Side-chain chemistry of a nanobody interface with sigma-24

This site asks a binder to cover greasy side chains while satisfying the charges around them. On the target, RNA polymerase subunit sigma-24 from Thermotogae, a tryptophan and two methionines share a largely helical surface with an arginine and several acidic residues. The binder is a 113-residue nanobody. All structures and changes in binding described here are computed, and none has been measured.

Target sequence: MNDSIWEIVFRVVEGRMLAPKQVHKLWAARERIEQHTESMIFSTSSIIYLQKDRIEPNEKITKDASAVRVLEIMDQAMESLTDEDRRAWGWRYSEGMTLEEVGQMITDAPRGCRDAVTFWRMKAKRKLDHVALVLARKMWRGA

Starting nanobody: DVQLQASGGGSVQAGGSLRLSCVASQNSSDIDYAGWYRQVPGSQRERVALIYRTRTPYAGSVEGRFTISRDNAKNSIYLQMNNLKPEDSAVYYCRAEDGGSYWGQGTQVTVSS

Structure prediction before any mutation:
């Protein structure tokens, strides 16, 4: 399923539940989403003026409002994670660590492991997919 | 707030050793994790070594040559750098995380061939 980031953003704002893959995409695209709020913040007085004159916002305005709302929902979900889950998620998406690096922060490779890189990547993926599911549930509003 | 002071950089010939120190100016007992990063002008800052609880992951390029350690009594983390290579030349920064992210000023390491 090839969802654009804006389909995912709208899905969250509409209160619909995300699949774990969509949660990963949402956090991977956070900086792009923030750029839409920076534009809106920069022209706040213009937005207030235009809102008085508009019956239906254009697609750009809709994206800007949804960007503000989805970031609030994402931040609230992050605050509700356990310290362990929030730390792992932050290593991946705030610190930009690779799956191997996240895995190394989580666990040691088994003694005699011939492919520690694959082991660490697997452990990180399992942990991060778990956190993605938790985040999906925390963001779900039951629309 | 944690203030970090990095020191121990300098010039050394290839094959030599240096030991970097990073001292917290305030009580650092609440540090979650810490580490060393390095940056060459024109490039992105790269992770060199981290310390988190008992785990000390290293960048592949330094594994076996560098050792990170921590001394909570001295509010310090260290990076022992052995068998230095010219490609290790960079400004080295220490970092601490305790809910907020704090960075030292950096210390220059120059390795001559």
């Amino acid at each position: 399923m090839n969802d654009s980031i804006w389909e995912i953003v709208f899905r969250v704002v509409e209160g619909r539940m995300l699949a774990p893959k969509q949660v990963h995409k949402l956090w991977a695209a956070r900086e792009r989403i923030e750029q839409h709020t920076e534009s809106m913040i920069f022209s706040t007085s213009s937005i207030i003026y235009l809102q008085k004159d508009r019956i239906e916002p254009n697609e750009k305005i809709t994206k800007d409002a949804s960007a503000v709302r989805v970031l609030e929902i994402m931040d609230q979900a992050m605050e509700s994670l356990t310290d362990e889950d929030r730390r792992a998620w932050g290593w991946r998406y705030s610190e930009g660590m690779t799956l191997e690096e996240v895995g190394q922060m989580i666990t040691d490779a088994p003694r005699g492991c011939r492919d520690a890189v694959t082991f660490w990547r697997m452990k990180a993926k399992r942990k991060l997919d778990h956190v993605a599911l938790v985040l999906a549930r925390k963001m779900w509003r039951g629309a | 707030d944690v203030q970090l002071q990095a020191s121990g950089g300098g010039s050394v010939q290839a094959g030599g050793s240096l030991r970097l120190s990073c001292v917290a100016s305030q009580n650092s007992s609440d540090i979650d994790y810490a580490g060393w990063y390095r940056q060459v002008p024109g490039s992105q800052r790269e992770r060199v070594a981290l310390i988190y609880r008992t785990r000390t992951p290293y960048a592949g390029s330094v594994e076996g040559r560098f050792t990170i350690s921590r001394d909570n009594a001295k509010n310090s983390i260290y990076l022992q750098m052995n068998n230095l290579k010219p490609e290790d030349s960079a400004v080295y920064y220490c970092r601490a995380e305790d809910g907020g992210s704090y960075w030292g000023q950096g210390t220059q390491v120059t390795v001559s061939s």

Numbering runs sequentially along each chain and follows no antibody scheme. Every edit is to the binder, and target residues are identified as such. Each step modifies the reference, meaning the best design so far, and is compared with it.

Step 1. Together, L50Y and R95I render the binder less potent at binding the target, as predicted. In the reference, L50 in CDR2 rests against target M105, and R95 in CDR3 forms a salt bridge with target E95. Isoleucine cannot pair with a carboxylate, and tyrosine may crowd the methionine. The variant has no reliable pose, so both explanations are inferences.

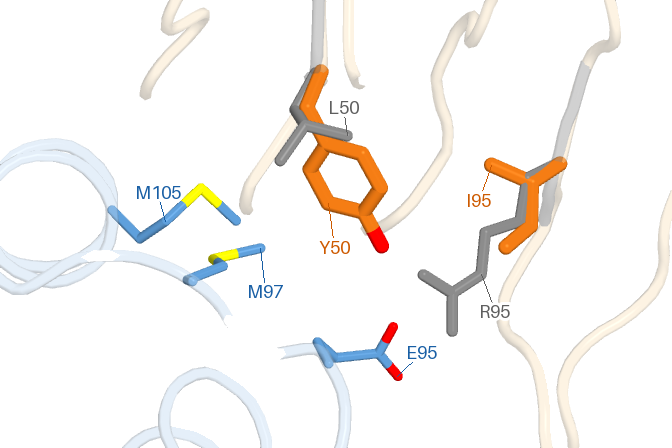
L50Y and R95I, overlaid on the earlier pose near target E95, M97 and M105, with old side chains gray, new ones orange and target residues blue. Each close-up shows one of several predicted models, with close polar atoms joined by dashes; the text follows the consensus of the predictions, so the two can differ.

Step 2. The Y33T/R55T variant is assessed next, and its computed binding is weaker than that of the reference. Y33 in CDR1 lies against target W91 and M105 and hydrogen-bonds to target E95. R55 in CDR2 runs along target M105, I106 and T107, bonds to the I106 backbone and pairs with target D108. The variant's placement is uncertain, but threonine is probably too short for either role.

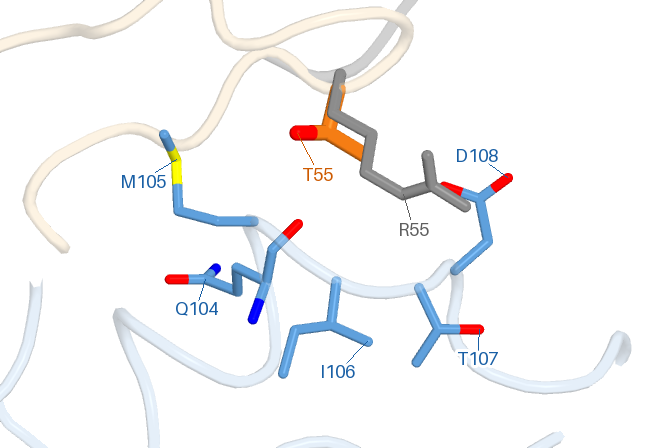
R55T, overlaid on the earlier pose beside target Q104 through D108.

Step 3. One would expect the Y33R variant to bind the target more weakly than the reference. Arginine could in principle pair with target E95, but it gives up the ring that meets target W91 and M105. No dependable pose emerges. A plausible reading is that a complementary charge cannot replace aromatic surface here.

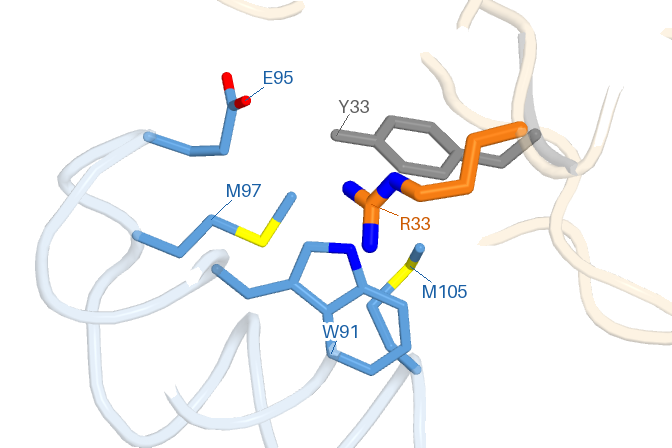
Y33R, overlaid on the earlier pose among target W91, E95, M97 and M105.

Step 4. If the binder is given Y33W, it is predicted to bind the target better. The tryptophan keeps the contact with target W91 and lies against target E95, giving up tyrosine's hydrogen bond to E95 and its contact with target M105. Binder L50 also gains contact with target M97. The broader indole seems to fit well enough to outweigh the lost bond. Y33W enters the reference.

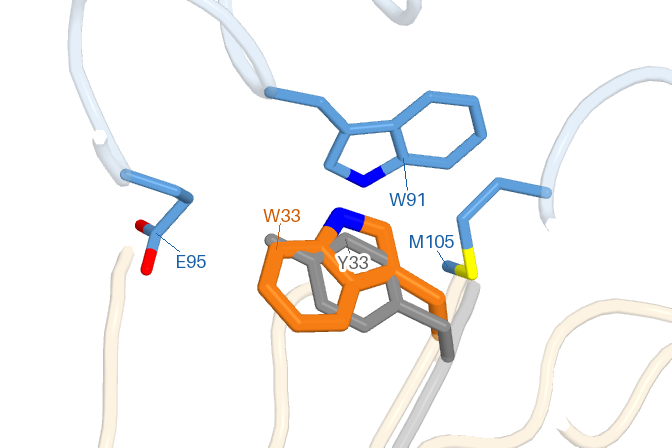
Y33W with target W91, E95 and M105.

Step 5. Annotation for D32Q with P57Y: predicted to be affinity-reducing. D32 in CDR1 makes a salt bridge with target R87, and P57 in CDR2 sits against target Q104 and M105. Glutamine removes the charge, while tyrosine puts a large ring in place of a compact one. Either could be responsible, and the modelled complex is too uncertain to separate them.

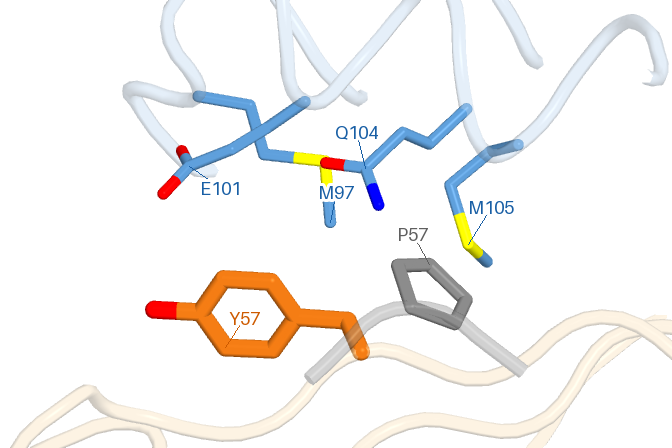
P57Y with target M97, E101, Q104 and M105.

Step 6. In terms of predicted binding, D32Y with R55S is a large step backward from the reference. The pair removes the charges behind two salt bridges, D32 to target R87 and R55 to target D108. Serine also lacks the length to lie along target M105, I106 and T107. These combined losses may explain why no convincing pose is found.

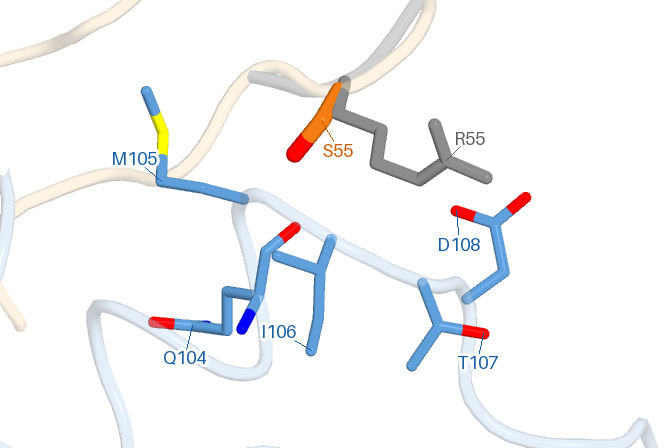
R55S, overlaid on the earlier pose beside target Q104 through D108.

Step 7. Y52K and P57L together render the binder far less potent in the prediction. Y52 in CDR2 hydrogen-bonds to target R87 and lies against target R87, W91 and M105. Lysine would replace that ring with a positive charge near the arginine, and leucine may fit poorly where proline meets target Q104 and M105. The variant cannot be placed with confidence, and neither edit is isolated.

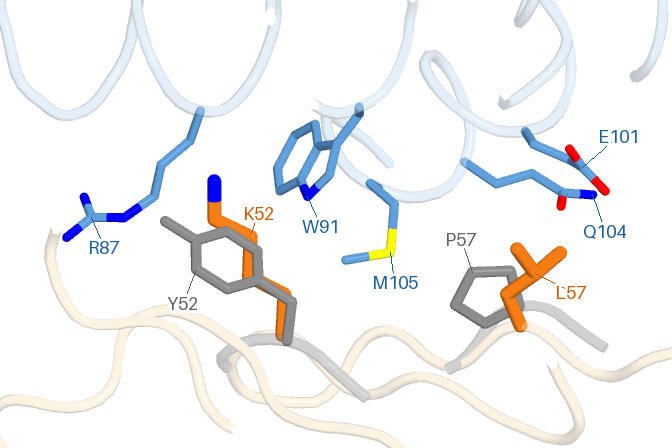
Y52K and P57L with target R87, W91, E101, Q104 and M105.

Step 8. For the W33M variant, computed binding is much weaker than that of the reference. W33 presents a rigid, flat face to target W91 and E95, whereas methionine is narrow and flexible and yields no trustworthy pose. This single edit suggests that hydrophobicity alone is insufficient at position 33.

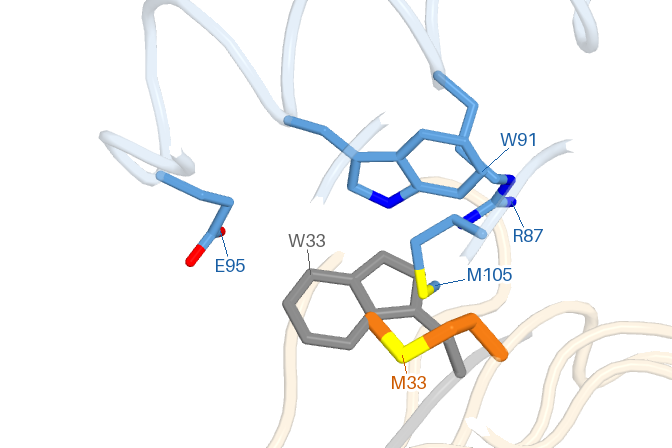
W33M with target R87, W91, E95 and M105.

Step 9. One would expect the D32I/Y52F variant to bind far more weakly than the reference. Both original residues engage target R87, D32 through its carboxylate and Y52 presumably through its hydroxyl. The edits remove both groups, although phenylalanine keeps the ring. The pose is unresolved, but the result is consistent with R87 needing a polar partner.

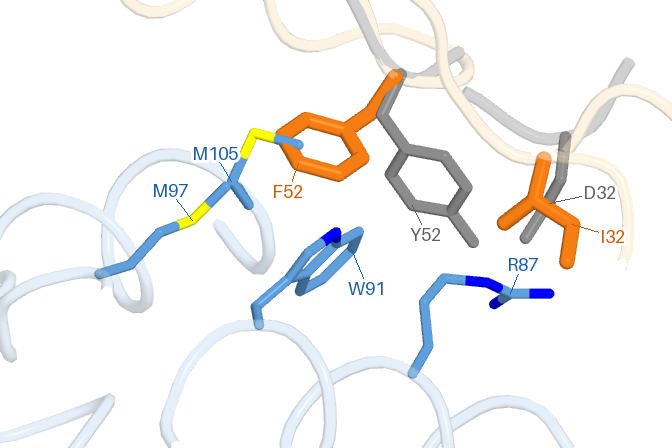
Y52F and D32I, overlaid on the earlier pose near target R87, W91, M97 and M105.

Step 10. Given L50M and P57V, the binder is predicted to bind the target much better. L50 touches target M97 and M105, whereas M50 here touches only M97. V57 keeps proline's contacts with target Q104 and M105 and adds target E101. Two like-charge approaches also disappear: binder R53 to target R87, and binder E97 to target E95. A small reseating that eases repulsion may underlie the gain, which cannot be assigned to either edit alone. Both are carried forward.

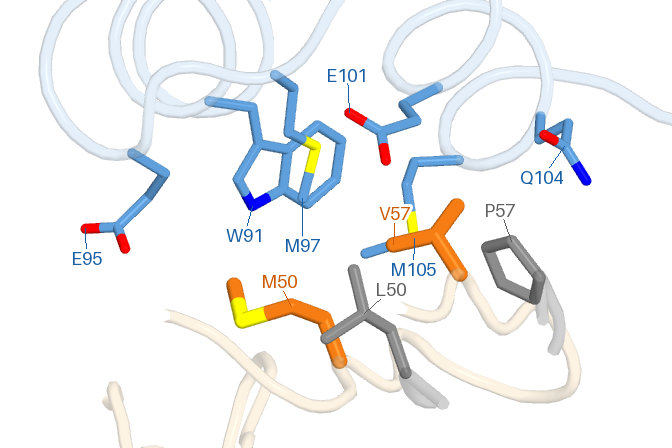
P57V and L50M with target W91, E95, M97, E101, Q104 and M105.

Step 11. Annotation for R55E: strongly affinity-reducing in the prediction. R55 now bonds to the backbone of target M105 and I106, lies along target M105 through T107 and pairs with target D108. Glutamate cannot donate those hydrogen bonds and would probably repel the aspartate. The variant has no well-defined pose.

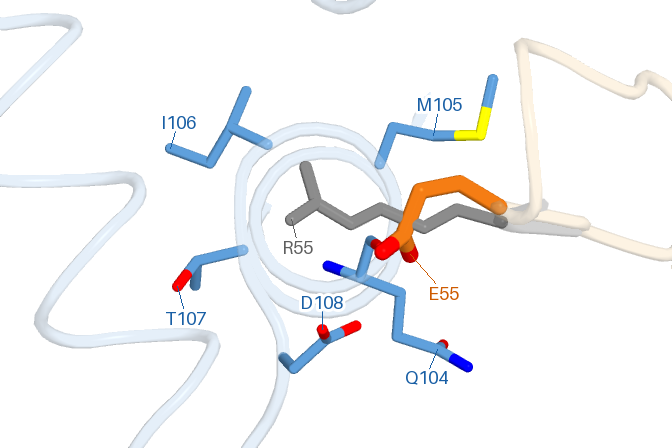
R55E, overlaid on the earlier pose beside target Q104 through D108.

Step 12. In computed binding, I51V with V57S is a setback relative to the reference. Position 51 in CDR2 only grazes target M105, before and after the edit. S57 keeps valine's contact with M105 but loses target E101 and Q104, while binder M50 picks up M105. The contacts point to the smaller side chain at 57 as the likelier cause, though I51V may contribute.

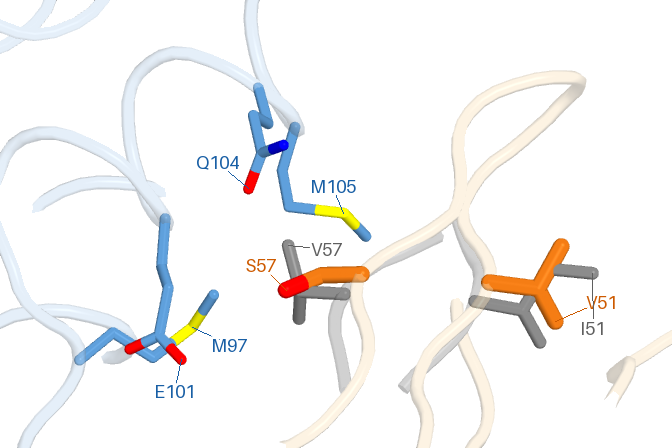
V57S and I51V with target M97, E101, Q104 and M105.

Step 13. R95K and D98L together render the binder more potent, according to the prediction. K95 preserves the salt bridge with target E95, and position 98 in CDR3 has no persistent target contact as either residue. Framework residue R47 gains a hydrogen bond to the backbone of target G96. Removing a negative charge may suit this acidic site, but the contacts do not show which edit helps. Both join the reference.

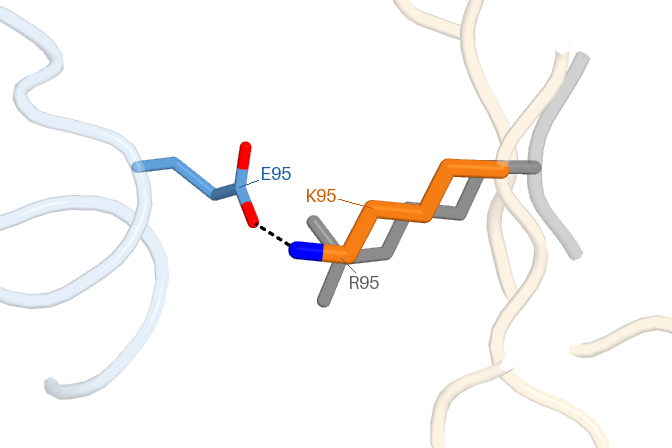
R95K with target E95.

Step 14. The I51L/V57T variant has weaker modelled binding than the reference. L51, like isoleucine, merely brushes target M105. T57 retains M105 and forms a hydrogen bond to target Q104, but loses valine's packing against target E101 and Q104. Binder R47 also loses its bond to target G96, and binder Y52 its contact with M105. Threonine is close to valine in shape, so a methyl group may serve better here than a hydroxyl, although I51L clouds the comparison.

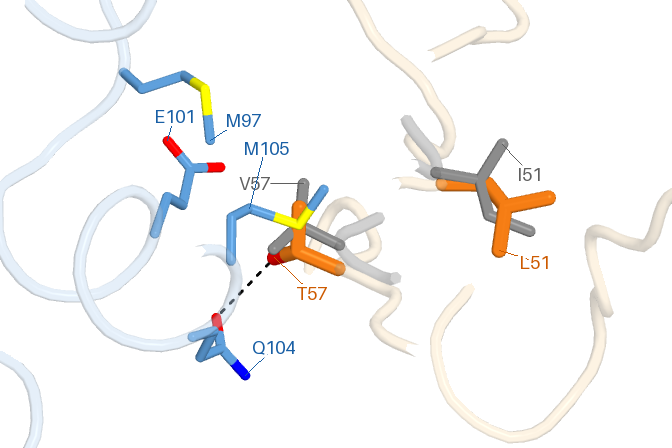
V57T and I51L with target M97, E101, Q104 and M105.

Step 15. One would expect the R55Y variant to bind far more weakly than the reference. Tyrosine offers surface for target M105, I106 and T107, but has no charge for target D108 and cannot reproduce arginine's array of backbone hydrogen bonds. No credible pose is obtained. Together with step 11, this suggests that the guanidinium group matters more than bulk.

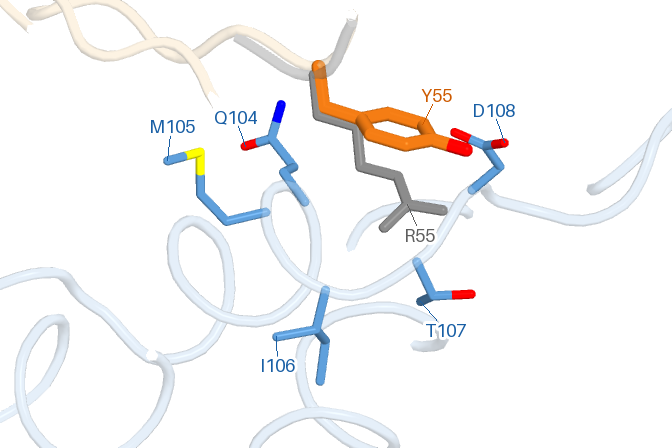
R55Y, overlaid on the earlier pose beside target Q104 through D108.

Step 16. With Y52R and R55H, the binder is predicted to bind much worse. R52 still lies against target R87 and W91, but it loses target M105 and trades the hydrogen bond to R87 for a like-charge approach. H55 keeps the packing along target M105, I106 and T107, without the backbone bonds or the salt bridge to target D108. Much of the packing survives, so the damage is probably polar, in unknown shares between the edits.

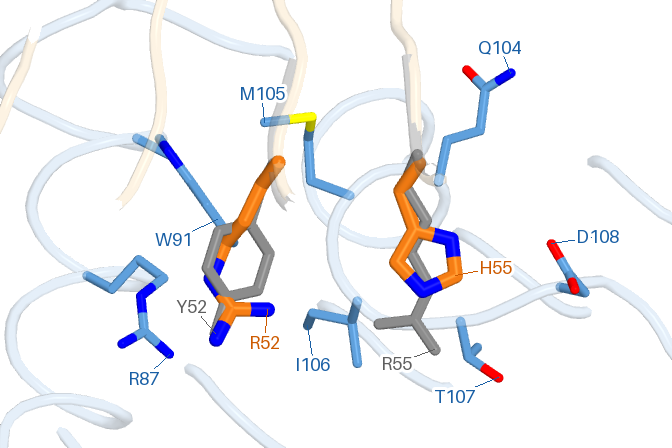
R55H and Y52R with target R87, W91 and Q104 through D108.

Step 17. Annotation for S29L with W33F: predicted to reduce affinity sharply. Position 29 in CDR1 makes no lasting target contact in either form. W33 now spans target R87, W91 and E95, whereas F33 keeps W91 and exchanges the other two for target M97 and M105. Binder R55 also loses its bond to the target M105 backbone. The smaller ring appears to seat differently, though an indirect effect of S29L is not excluded.

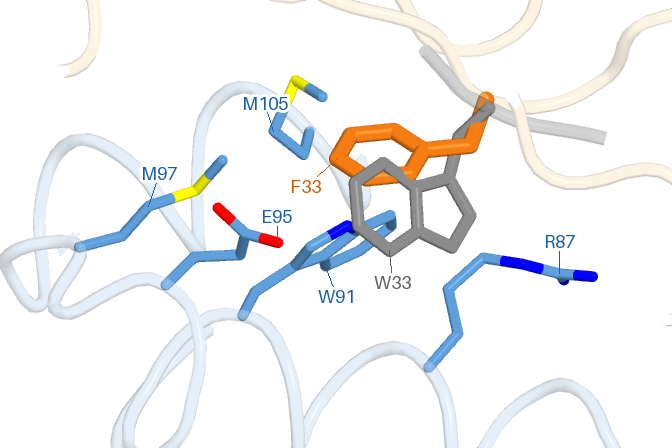
W33F with target R87, W91, E95, M97 and M105.

The best design overall is the reference from step 13, carrying Y33W, L50M, P57V, R95K and D98L. Its interface is modelled with confidence, and it is predicted to bind far better than the starting nanobody.

Final nanobody: DVQLQASGGGSVQAGGSLRLSCVASQNSSDIDWAGWYRQVPGSQRERVAMIYRTRTVYAGSVEGRFTISRDNAKNSIYLQMNNLKPEDSAVYYCKAELGGSYWGQGTQVTVSS

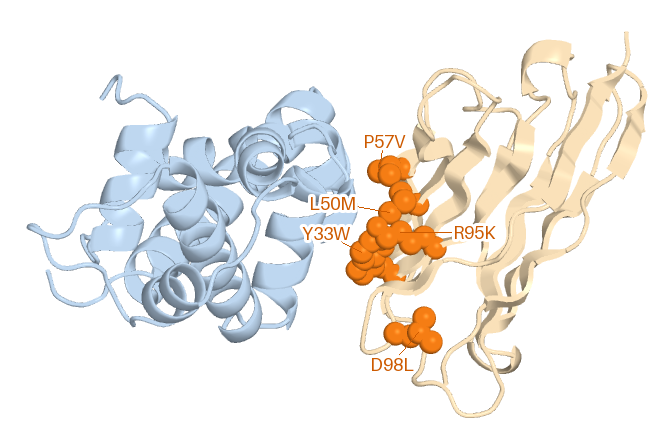
The final complex, with the target pale blue, the binder pale orange and side chains that differ from the start shown as orange spheres.

The predictions favor a nonpolar core with matched charges around it. The clearest preferences, supported by single edits, are tryptophan at binder position 33, against target R87, W91 and E95, and arginine at 55, bonding to the backbone of target M105 and I106 and pairing with D108.

The other preferences rest on paired edits or modelled contacts. Target R87 is best served by an acid at binder position 32 and tyrosine at 52. Target E95 takes a positive partner at 95, here lysine, and a hydrogen bond from binder framework residue Y37. Binder R47, never varied, pairs with target E101, bonds to the backbone of target E95 and G96, and rests on target M97. A flexible methionine at 50 suits target M97, and a compact valine at 57 suits target E101, Q104 and M105.

The predictions argue against smaller or non-aromatic side chains at 33, any of the tested replacements for R55, positive charge at 52, loss of charge at 32 or 95, and polar or bulkier residues at 57.